Notes on a two-helix minibinder against FAM136A

The site on this target is a helical surface where phenylalanines, leucines and isoleucines lie among lysines, arginines, aspartates and glutamates. A binder has to cover the nonpolar side chains without stranding its own polar groups, and it has to meet the charges with opposite charges. The target is Protein FAM136A from Eimeriidae, and the sequence used may be one domain of it. Everything said here about structure and binding comes from computational prediction; nothing has been measured.

The target sequence is: MASLEETAKVFQGKFESMIRDITILSLPMQKKAFQCCVSCFDSHKGEPENIAECIGQCHEPSQAFNRVLQREVEGLQTTIESCQKICFNRIAPKLESASSQREKTALEEEKDACFVQCFNNGIPVIAEISGRLRRRVAN

The binder has 84 residues, forming two long helices joined by a serine-rich loop. It is the first reference, and each mutant is compared with the reference of the moment. The starting sequence is: GLSPEERVAAAKEMAERMLPKLEGQPEVIERLFRAFSSSSSDDDGSSSGSARRILRAAMRLFRAVQALFQENQRQLQQIIAILQ

In silico complex, binder last:
Amino acid sequence: MASLEETAKVFQGKFESMIRDITILSLPMQKKAFQCCVSCFDSHKGEPENIAECIGQCHEPSQAFNRVLQREVEGLQTTIESCQKICFNRIAPKLESASSQREKTALEEEKDACFVQCFNNGIPVIAEISGRLRRRVAN
Amino acid sequence: GLSPEERVAAAKEMAERMLPKLEGQPEVIERLFRAFSSSSSDDDGSSSGSARRILRAAMRLFRAVQALFQENQRQLQQIIAILQ
Repeated sequence: MASLEETAKVFQGKFESMIRDITILSLPMQKKAFQCCVSCFDSHKGEPENIAECIGQCHEPSQAFNRVLQREVEGLQTTIESCQKICFNRIAPKLESASSQREKTALEEEKDACFVQCFNNGIPVIAEISGRLRRRVAN
Repeated sequence: GLSPEERVAAAKEMAERMLPKLEGQPEVIERLFRAFSSSSSDDDGSSSGSARRILRAAMRLFRAVQALFQENQRQLQQIIAILQ
């Protein structure tokens, strides 16, 4: 059975790899938005209000993607933190009432196993988030 | 204030300055990921504290990336504001 530290490091690696890959994958969308922005000045010369509307439309796809990215990542964070909070709330009172070192050690191991399960359950969610975001960038 | 022609010229210059900054962003992002990989973390000596520390570090990296994109968004809003 992998230790809590080992499991948390695996989760961290997969999460950071997803963020890196998705961030890099999204950069052409941001560059295209600003290229579109520059071209608005040629398409609507001398019409500031039309240029501003054009610029706004250029950036709508990248802005929408960034909102989705933020929501997906914050949702994952909340899921993991809520799971860890449940683990702590279940085990902390038992630790306070434990009367022997053997009992305390067993409870610490149970807490670690609970946290391990939080990270293990989160790893497939990383893959699901990555898939959704990659499909969104491709479109 | 500025004339419509002056506002358009200023907004165009700001927009054009953004393109070279965006071409450099892949390298900025790679350096950011390297810096976060090598940074030291506090260790409170408990396995559950270490686990929370690891999740927090991952989120700090994400927020640093988001800050770069938020700066791009701020520049966009300034460009639009000059035109309006």

The first mutant carries M18L, E23D, Q25E and F33L, all in helix 1. In the reference, Met18 packs against target Phe34, Glu23 pairs with target Lys31, Gln25 touches target Leu27, and Phe33 covers target Ile19 and Arg20. Predicted binding is reduced, so the reference stays. Leu18, Asp23 and Glu25 keep their main partners, but Leu33 reaches only target Arg20. The smaller, non-aromatic side chain probably covers this patch less well, though four changes came together.

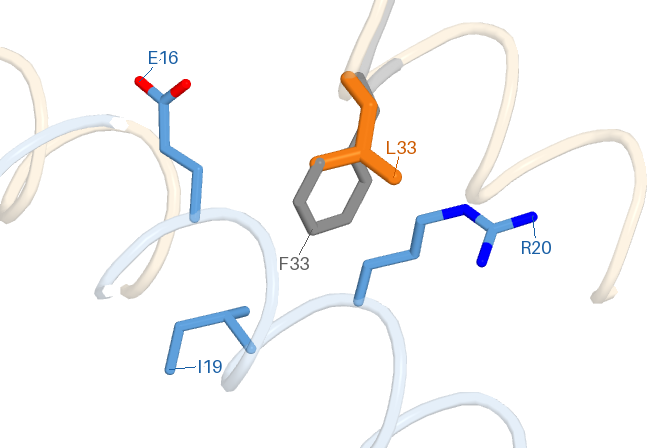
Close-up of F33L with target Glu16, Ile19 and Arg20; the old side chain is gray, the new one orange and the target's residues blue. Only one of the repeated predictions is pictured each time, with dashes for its possible hydrogen bonds; a bond that most other predictions lack is treated as absent in the text.

The next mutant combines V8I and M18V in helix 1 with I54F and L76K in helix 2. Val8 sits on target Phe41, Pro48 and Ile51; Met18 on target Phe34; Ile54 on target Ala8, Lys9 and Gln12; Leu76 on target His59. Predicted binding is essentially unchanged, and the reference is kept. Ile8 adds target Gly46, Phe54 adds target Glu5, and Lys76 adds target Ile55. All four side chains still have nonpolar carbon to offer, which may be why the set is tolerated.

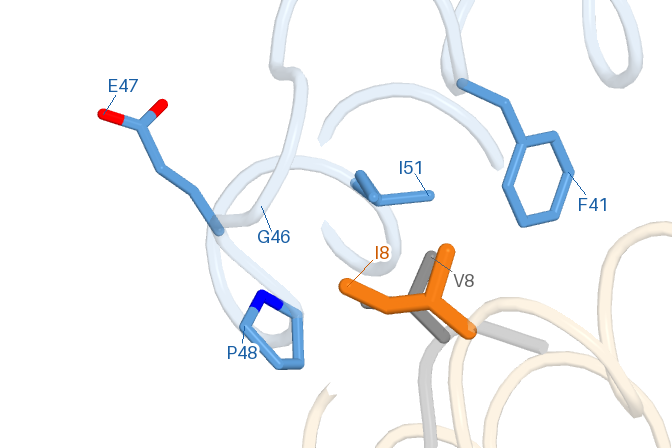
Close-up of V8I with target Phe41, Gly46, Glu47, Pro48 and Ile51.

M18F and F33Y in helix 1 are now joined by S48H and F62V in helix 2. Met18 and Phe33 have the contacts already described, Ser48 touches target Phe115, and Phe62 fills a pocket of target Phe15, Ile19, Leu69, Gln70 and Val73. The predicted effect is negative, and the reference stands. His48 gains target Phe88, while Tyr33 trades target Ile19 for Glu16. Val62 loses target Leu69 and Gln70, and its smaller size likely leaves that pocket underfilled.

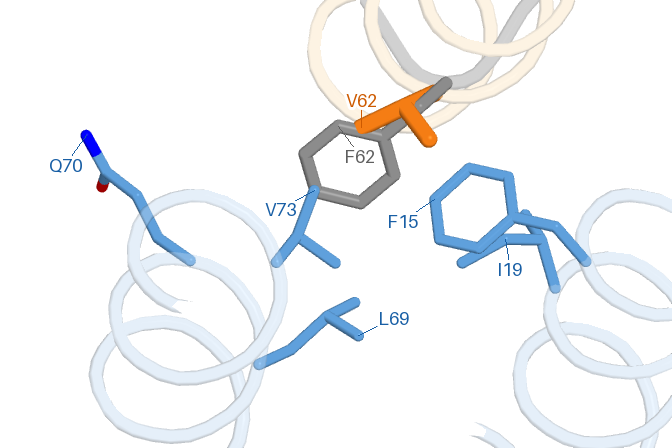
Close-up of F62V with target Phe15, Ile19, Leu69, Gln70 and Val73.

The following mutant has A15S, M18Q and E23M in helix 1 and L76Q in helix 2. Ala15 lies only loosely against target Cys37, Val38 and Phe41; Met18, Glu23 and Leu76 face target Phe34, Lys31 and His59. Predicted binding is reduced and nothing is carried forward. Ser15 packs on target Phe41, Gln18 stays on Phe34, and Gln76 gains a hydrogen bond to His59. Met23 still touches target Lys31 but cannot pair with its charge, a plausible part of the loss.

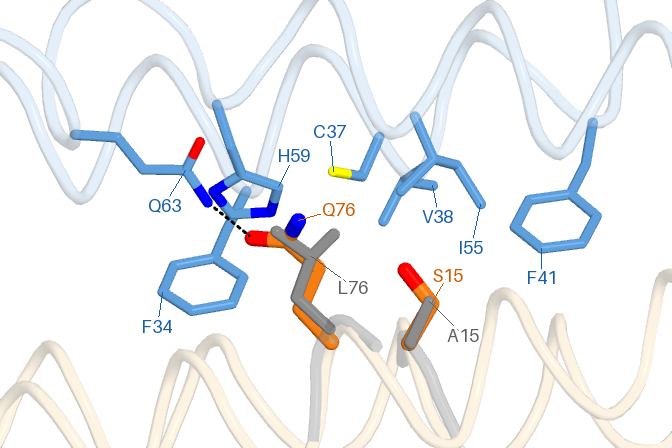
Close-up of L76Q and A15S with target Phe34, Cys37, Val38, Phe41, Ile55, His59 and Gln63.

K12R and E30N in helix 1 come with I54R and N72S in helix 2. Lys12 packs on target Phe41, Glu30 forms a salt bridge with target Arg20, Ile54 covers target Ala8, Lys9 and Gln12, and Asn72 hydrogen-bonds to target Gln30. Predicted binding is improved, and this mutant becomes the reference. Arg12 keeps Phe41 and pairs with target Asp42. Arg54 keeps its old contacts, pairs with target Glu5 and hydrogen-bonds to Gln12. Asn30 and Ser72 give up their polar contacts. The two new charge pairs may outweigh those losses, but the four substitutions are not separated.

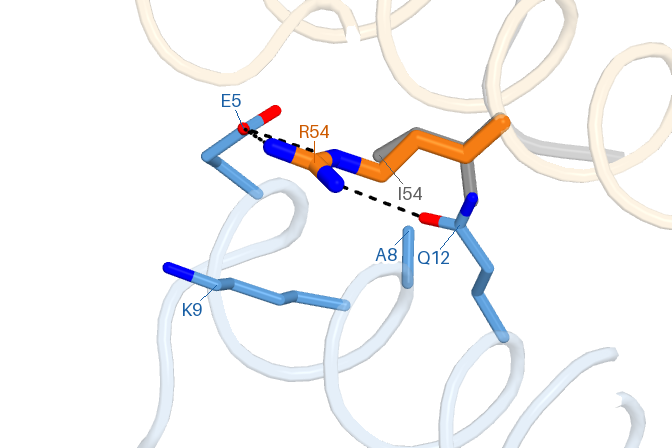
Close-up of I54R with target Glu5, Ala8, Lys9 and Gln12.

Against this new reference, V8I returns alongside P26A, both in helix 1. Val8 still packs on target Phe41, Pro48 and Ile51, and Pro26 on target Leu27. The change leaves predicted binding about where it was, and the reference is retained. Ile8 again adds target Gly46, while Ala26 makes only loose contact with target Ile24 and Leu27. Isoleucine is a close nonpolar match for valine, which fits its easy acceptance here.

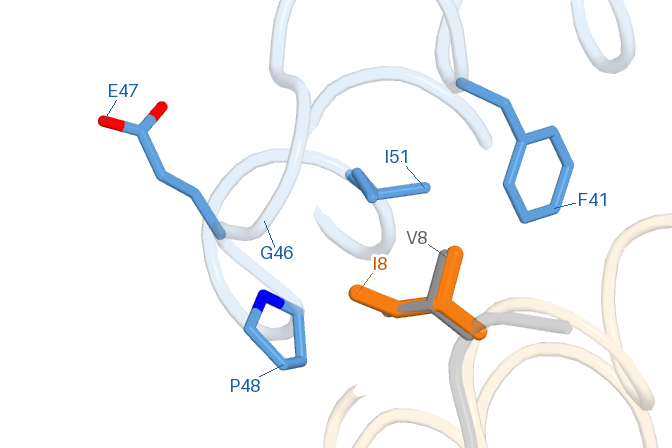
Close-up of V8I with target Phe41, Gly46, Glu47, Pro48 and Ile51.

R12W in helix 1 is paired with M59S in the middle of helix 2. Arg12 packs on target Phe41 and pairs with Asp42; Met59 lies against target Phe15, Val73 and Gln77. Predicted binding is reduced, so both are dropped. Trp12 adds target Val38 but loses the charge pair. Ser59 keeps only a hydrogen bond to target Gln77, and is probably too small and polar to replace methionine against Phe15 and Val73.

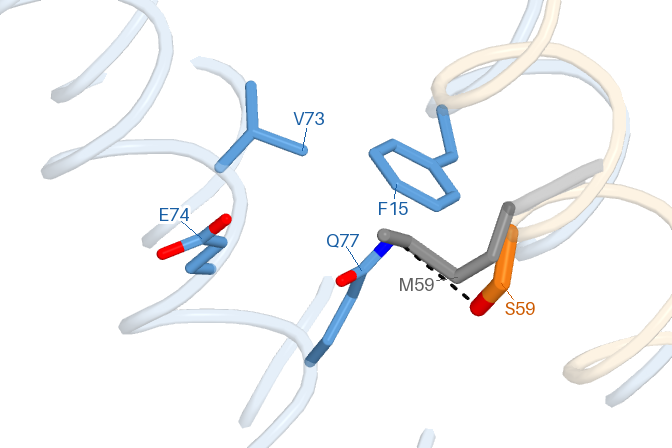
Close-up of M59S with target Phe15, Val73, Glu74 and Gln77.

Next come E23R in helix 1 and R52K, R54I and L83M in helix 2. Glu23 pairs with target Lys31, Arg52 has only passing contact with target Gln84 and Phe115, Arg54 holds Glu5 and Gln12, and Leu83 packs on target Phe41, Pro48, Ile51 and Ala52. The predicted effect is negative, and the reference remains. Met83 loses Pro48, and Ile54 loses its polar contacts. Arg23 has no steady partner, as expected for a positive side chain facing a lysine.

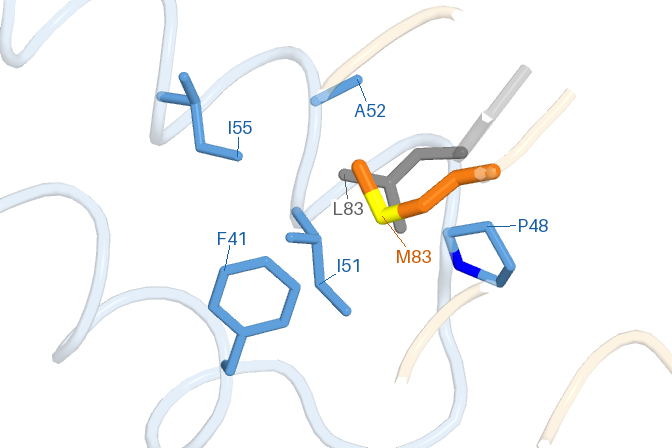
Close-up of L83M with target Phe41, Pro48, Ile51, Ala52 and Ile55.

R12V in helix 1 is combined with R52Y, L55W and Q73S in helix 2. Arg12 and Arg52 have the roles just given; Leu55 packs on target Phe15, Ile80 and Glu81, and Gln73 both packs on and hydrogen-bonds to target Gln63. Predicted binding is strongly reduced, and the reference is unchanged. Val12 keeps Phe41 without the charge pair, Tyr52 finds no steady contact, and Ser73 keeps the hydrogen bond. Trp55 shifts to target Phe11 and Gln77, perhaps because it is too large for leucine's place.

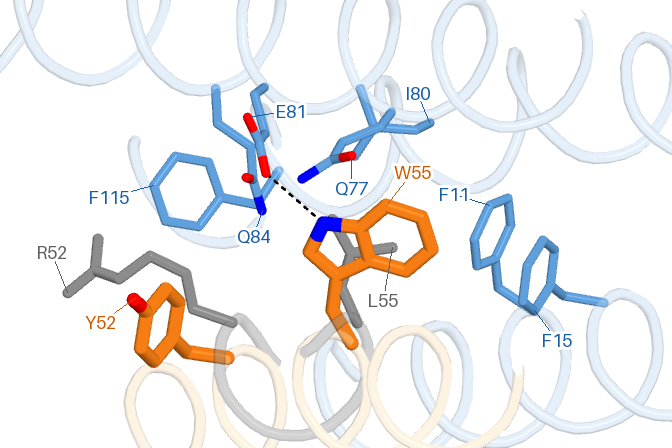
Close-up of L55W and R52Y with target Phe11, Phe15, Gln77, Ile80, Glu81, Gln84 and Phe115.

V8K and R12I sit one helical turn apart in helix 1. Val8 packs on target Phe41, Pro48 and Ile51, and Arg12 on Phe41 with its salt bridge to Asp42. Predicted binding holds level, and the reference is kept. Lys8 stays on Phe41 and Ile51, and its side chain hydrogen-bonds to the backbone of target Lys45. Ile12 keeps Phe41 but not the charge pair; the new hydrogen bond may offset that loss.

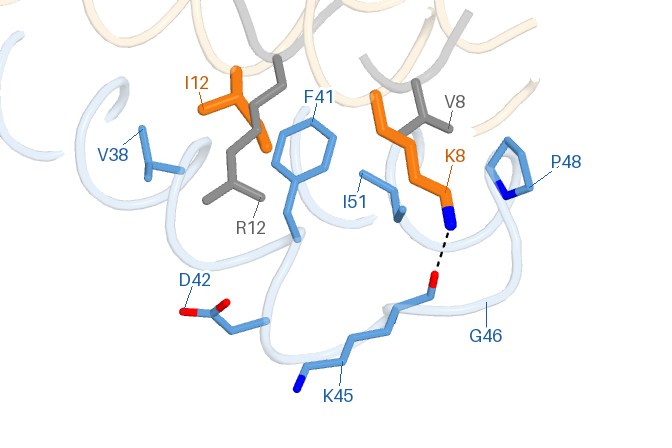
Close-up of V8K and R12I with target Val38, Phe41, Asp42, Lys45, Gly46, Pro48 and Ile51.

R7K and P26A in helix 1 are tried with F62M and F69L in helix 2. Arg7 only grazes target Pro48, Pro26 packs on Leu27, Phe62 on target Ile19, Leu69, Gln70 and Val73, and Phe69 on target Gln30. Predicted binding is reduced, and none of the four is adopted. Lys7 has no steady contact and Ala26 a weak one. Met62 gains target Phe15 but loses Gln70, and Leu69 of the binder moves to target Thr23. Losing two aromatic rings is a likely contributor.

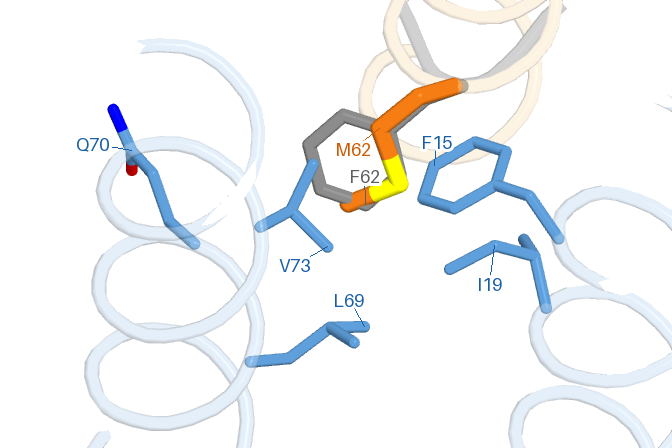
Close-up of F62M with target Phe15, Ile19, Leu69, Gln70 and Val73.

A11S and F33L in helix 1 are joined by Q66S and L83Q in helix 2. Ala11 packs on target Phe41, Phe33 on target Glu16, Ile19 and Arg20, Gln66 hydrogen-bonds to target Asn66, and Leu83 covers Phe41, Pro48, Ile51 and Ala52. Predicted binding is strongly reduced. The model no longer settles on one placement of the binder, so new contacts cannot be read. Ser11 and Gln83 both bring polar groups toward nonpolar target residues, a possible cause. The reference stays.

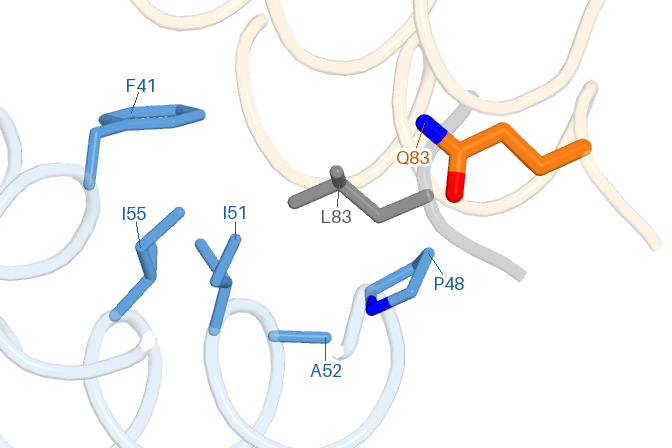
Close-up of L83Q, with the variant laid onto the earlier design's pose, and target Phe41, Pro48, Ile51, Ala52 and Ile55.

The next mutant holds A11D, E16D and I29Q in helix 1 and R54H in helix 2. Ala11 packs on target Phe41, Glu16 on target Val38, Ile29 on target Thr23, Ile24 and Leu27, and Arg54 on Ala8, Lys9 and Gln12 with its salt bridge to Glu5. The predicted effect is strongly negative, and the reference holds. Again no dependable placement emerges, so the new contacts are unknown. A charge at position 11 and a polar amide at 29, both facing nonpolar residues, are plausible culprits.

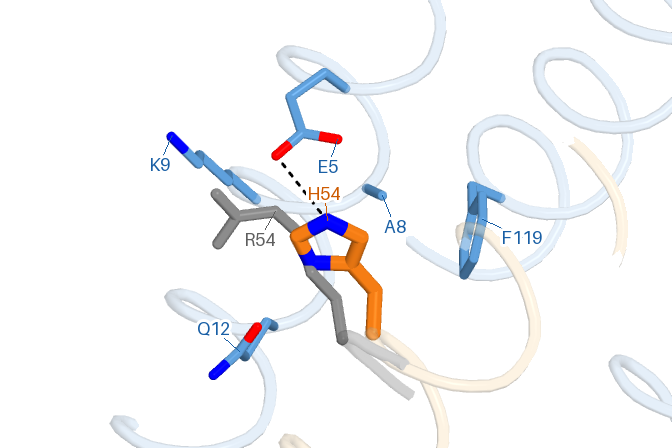
Close-up of R54H with target Glu5, Ala8, Lys9, Gln12 and Phe119.

V65L and L83T both lie in helix 2. Val65 packs on target Thr23, and Leu83 on target Phe41, Pro48, Ile51 and Ala52. Predicted binding is improved, and the mutant becomes the new reference. Leu65 keeps Thr23, while Thr83 keeps only Pro48 and Ile51. Val8 also loses Pro48 and Ile51, though Leu19 gains target Lys31. The contacts do not explain the gain, and the two substitutions cannot be told apart.

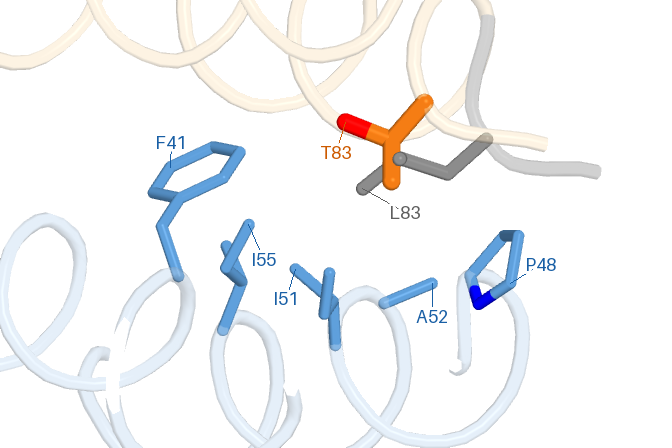
Close-up of L83T with target Phe41, Pro48, Ile51, Ala52 and Ile55.

E23D in helix 1 is set beside L55F in helix 2. Glu23 packs on and pairs with target Lys31; Leu55 packs on target Phe15, Ile80 and Glu81. Predicted binding is unchanged to any meaningful degree, so the reference stays. Asp23 keeps the salt bridge. Phe55 loses Phe15 but holds Ile80 and Glu81 and adds Phe11, Gln77 and Phe119, so a ring of this size seems acceptable there.

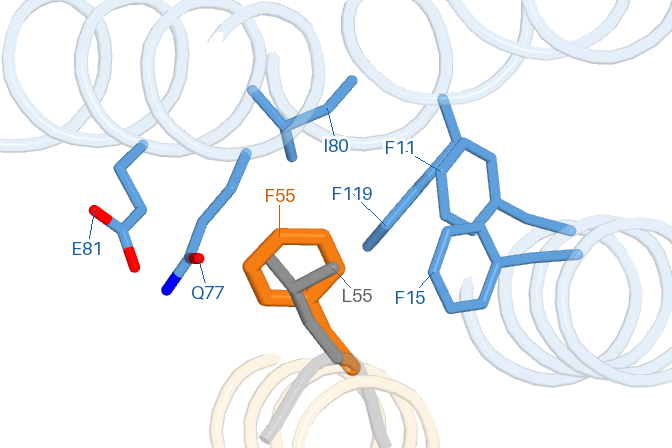
Close-up of L55F with target Phe11, Phe15, Gln77, Ile80, Glu81 and Phe119.

L19Q and I29L in helix 1 meet S47P and M59R in helix 2. Leu19 packs on target Lys31, Phe34 and Gln35; Ile29 on Thr23, Ile24 and Leu27; Ser47 hydrogen-bonds to target Asp112; Met59 packs on Phe15, Val73 and Gln77. Predicted binding falls sharply, and all four are set aside. Gln19 keeps only Gln35, Leu29 loses Leu27, and Pro47 swaps Asp112 for target Leu4. Arg59 pairs with target Glu81 but abandons methionine's nonpolar contacts, a probable part of the cost.

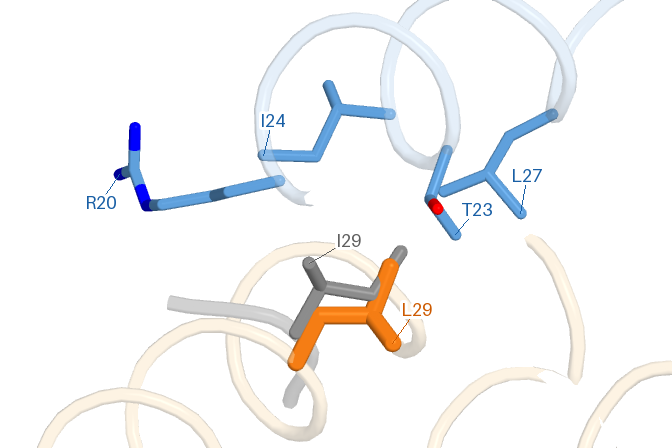
Close-up of I29L with target Arg20, Thr23, Ile24 and Leu27.

L19A in helix 1 is tested with Q73F in helix 2. Leu19 has the three contacts just named, and Gln73 packs on and hydrogen-bonds to target Gln63. Predicted binding is reduced, and the reference is not replaced. Ala19 reaches only Lys31, and Phe73 keeps the packing on Gln63 without the hydrogen bond. Alanine is probably too small to cover target Phe34.

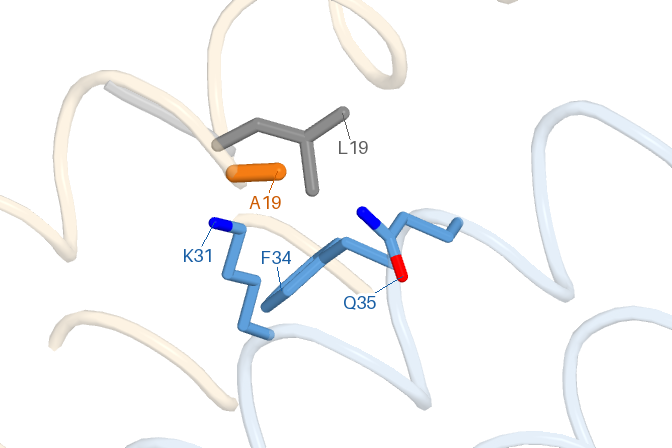
Close-up of L19A with target Lys31, Phe34 and Gln35.

A51F, R52L, R63H and L76K all fall in helix 2. Ala51 packs on target Leu4 and Phe119, Arg52 and Arg63 make only slight contacts, and Leu76 packs on His59. Predicted binding is much the same, and the reference stands. Phe51 loses Leu4 but gains Ile80, Gln84, Phe115 and Cys118; Lys76 adds Phe34 and Ile55; Leu52 and His63 contribute little. The added contacts bring no predicted gain, and the contacts alone do not say why.

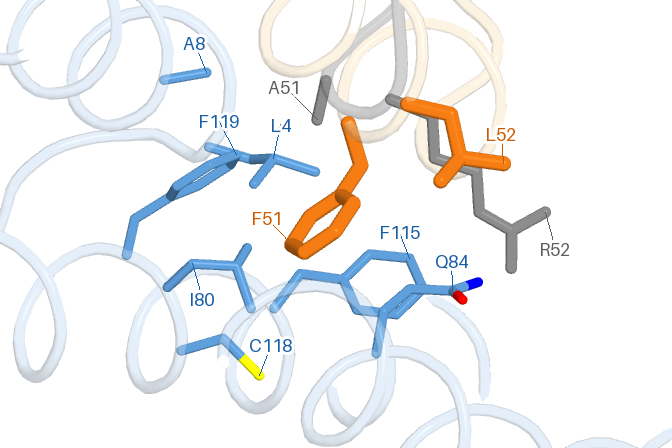
Close-up of A51F and R52L with target Leu4, Ala8, Ile80, Gln84, Phe115, Cys118 and Phe119.

The best design overall is therefore the mutant that added V65L and L83T to K12R, E30N, I54R and N72S. Its predicted binding is improved over the starting design. Its sequence is: GLSPEERVAAAREMAERMLPKLEGQPEVINRLFRAFSSSSSDDDGSSSGSARRRLRAAMRLFRALQALFQESQRQLQQIIAITQ

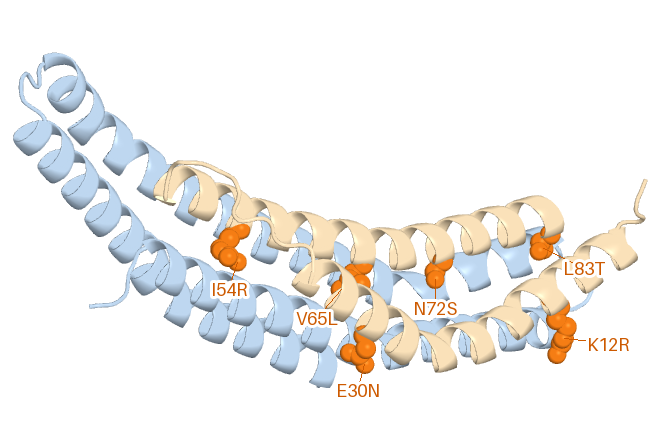
The whole final complex, with the target pale blue, the binder pale orange and the side chains that differ from the start shown as orange spheres.

No substitution was tried alone, so these lessons are leanings of the predictions, not proofs. In helix 1, they favor a small nonpolar residue at 11, against target Phe41, and leucine at 19, against Phe34; polar or smaller replacements there appear only in weaker mutants. Isoleucine at 29 and phenylalanine at 33 also look worth keeping. Position 23 wants an acid to face target Lys31: aspartate was tolerated once, while methionine and arginine came with losses. Position 8 is forgiving, accepting valine, isoleucine or lysine.

In helix 2, the predictions favor phenylalanine at 62 and methionine at 59, which cover the nonpolar patch around target Phe15, Ile19 and Val73. Leucine or phenylalanine suits 55, but tryptophan came with a large loss. Arginine at 54 can pair with target Glu5, and arginine at 12 with Asp42, though the second pair seems dispensable, since isoleucine at 12 was tolerated alongside lysine at 8. At 83, threonine belongs to the best design, while methionine and glutamine accompanied losses. The things to avoid are polar or undersized side chains over the target's nonpolar residues, and positive charge facing Lys31.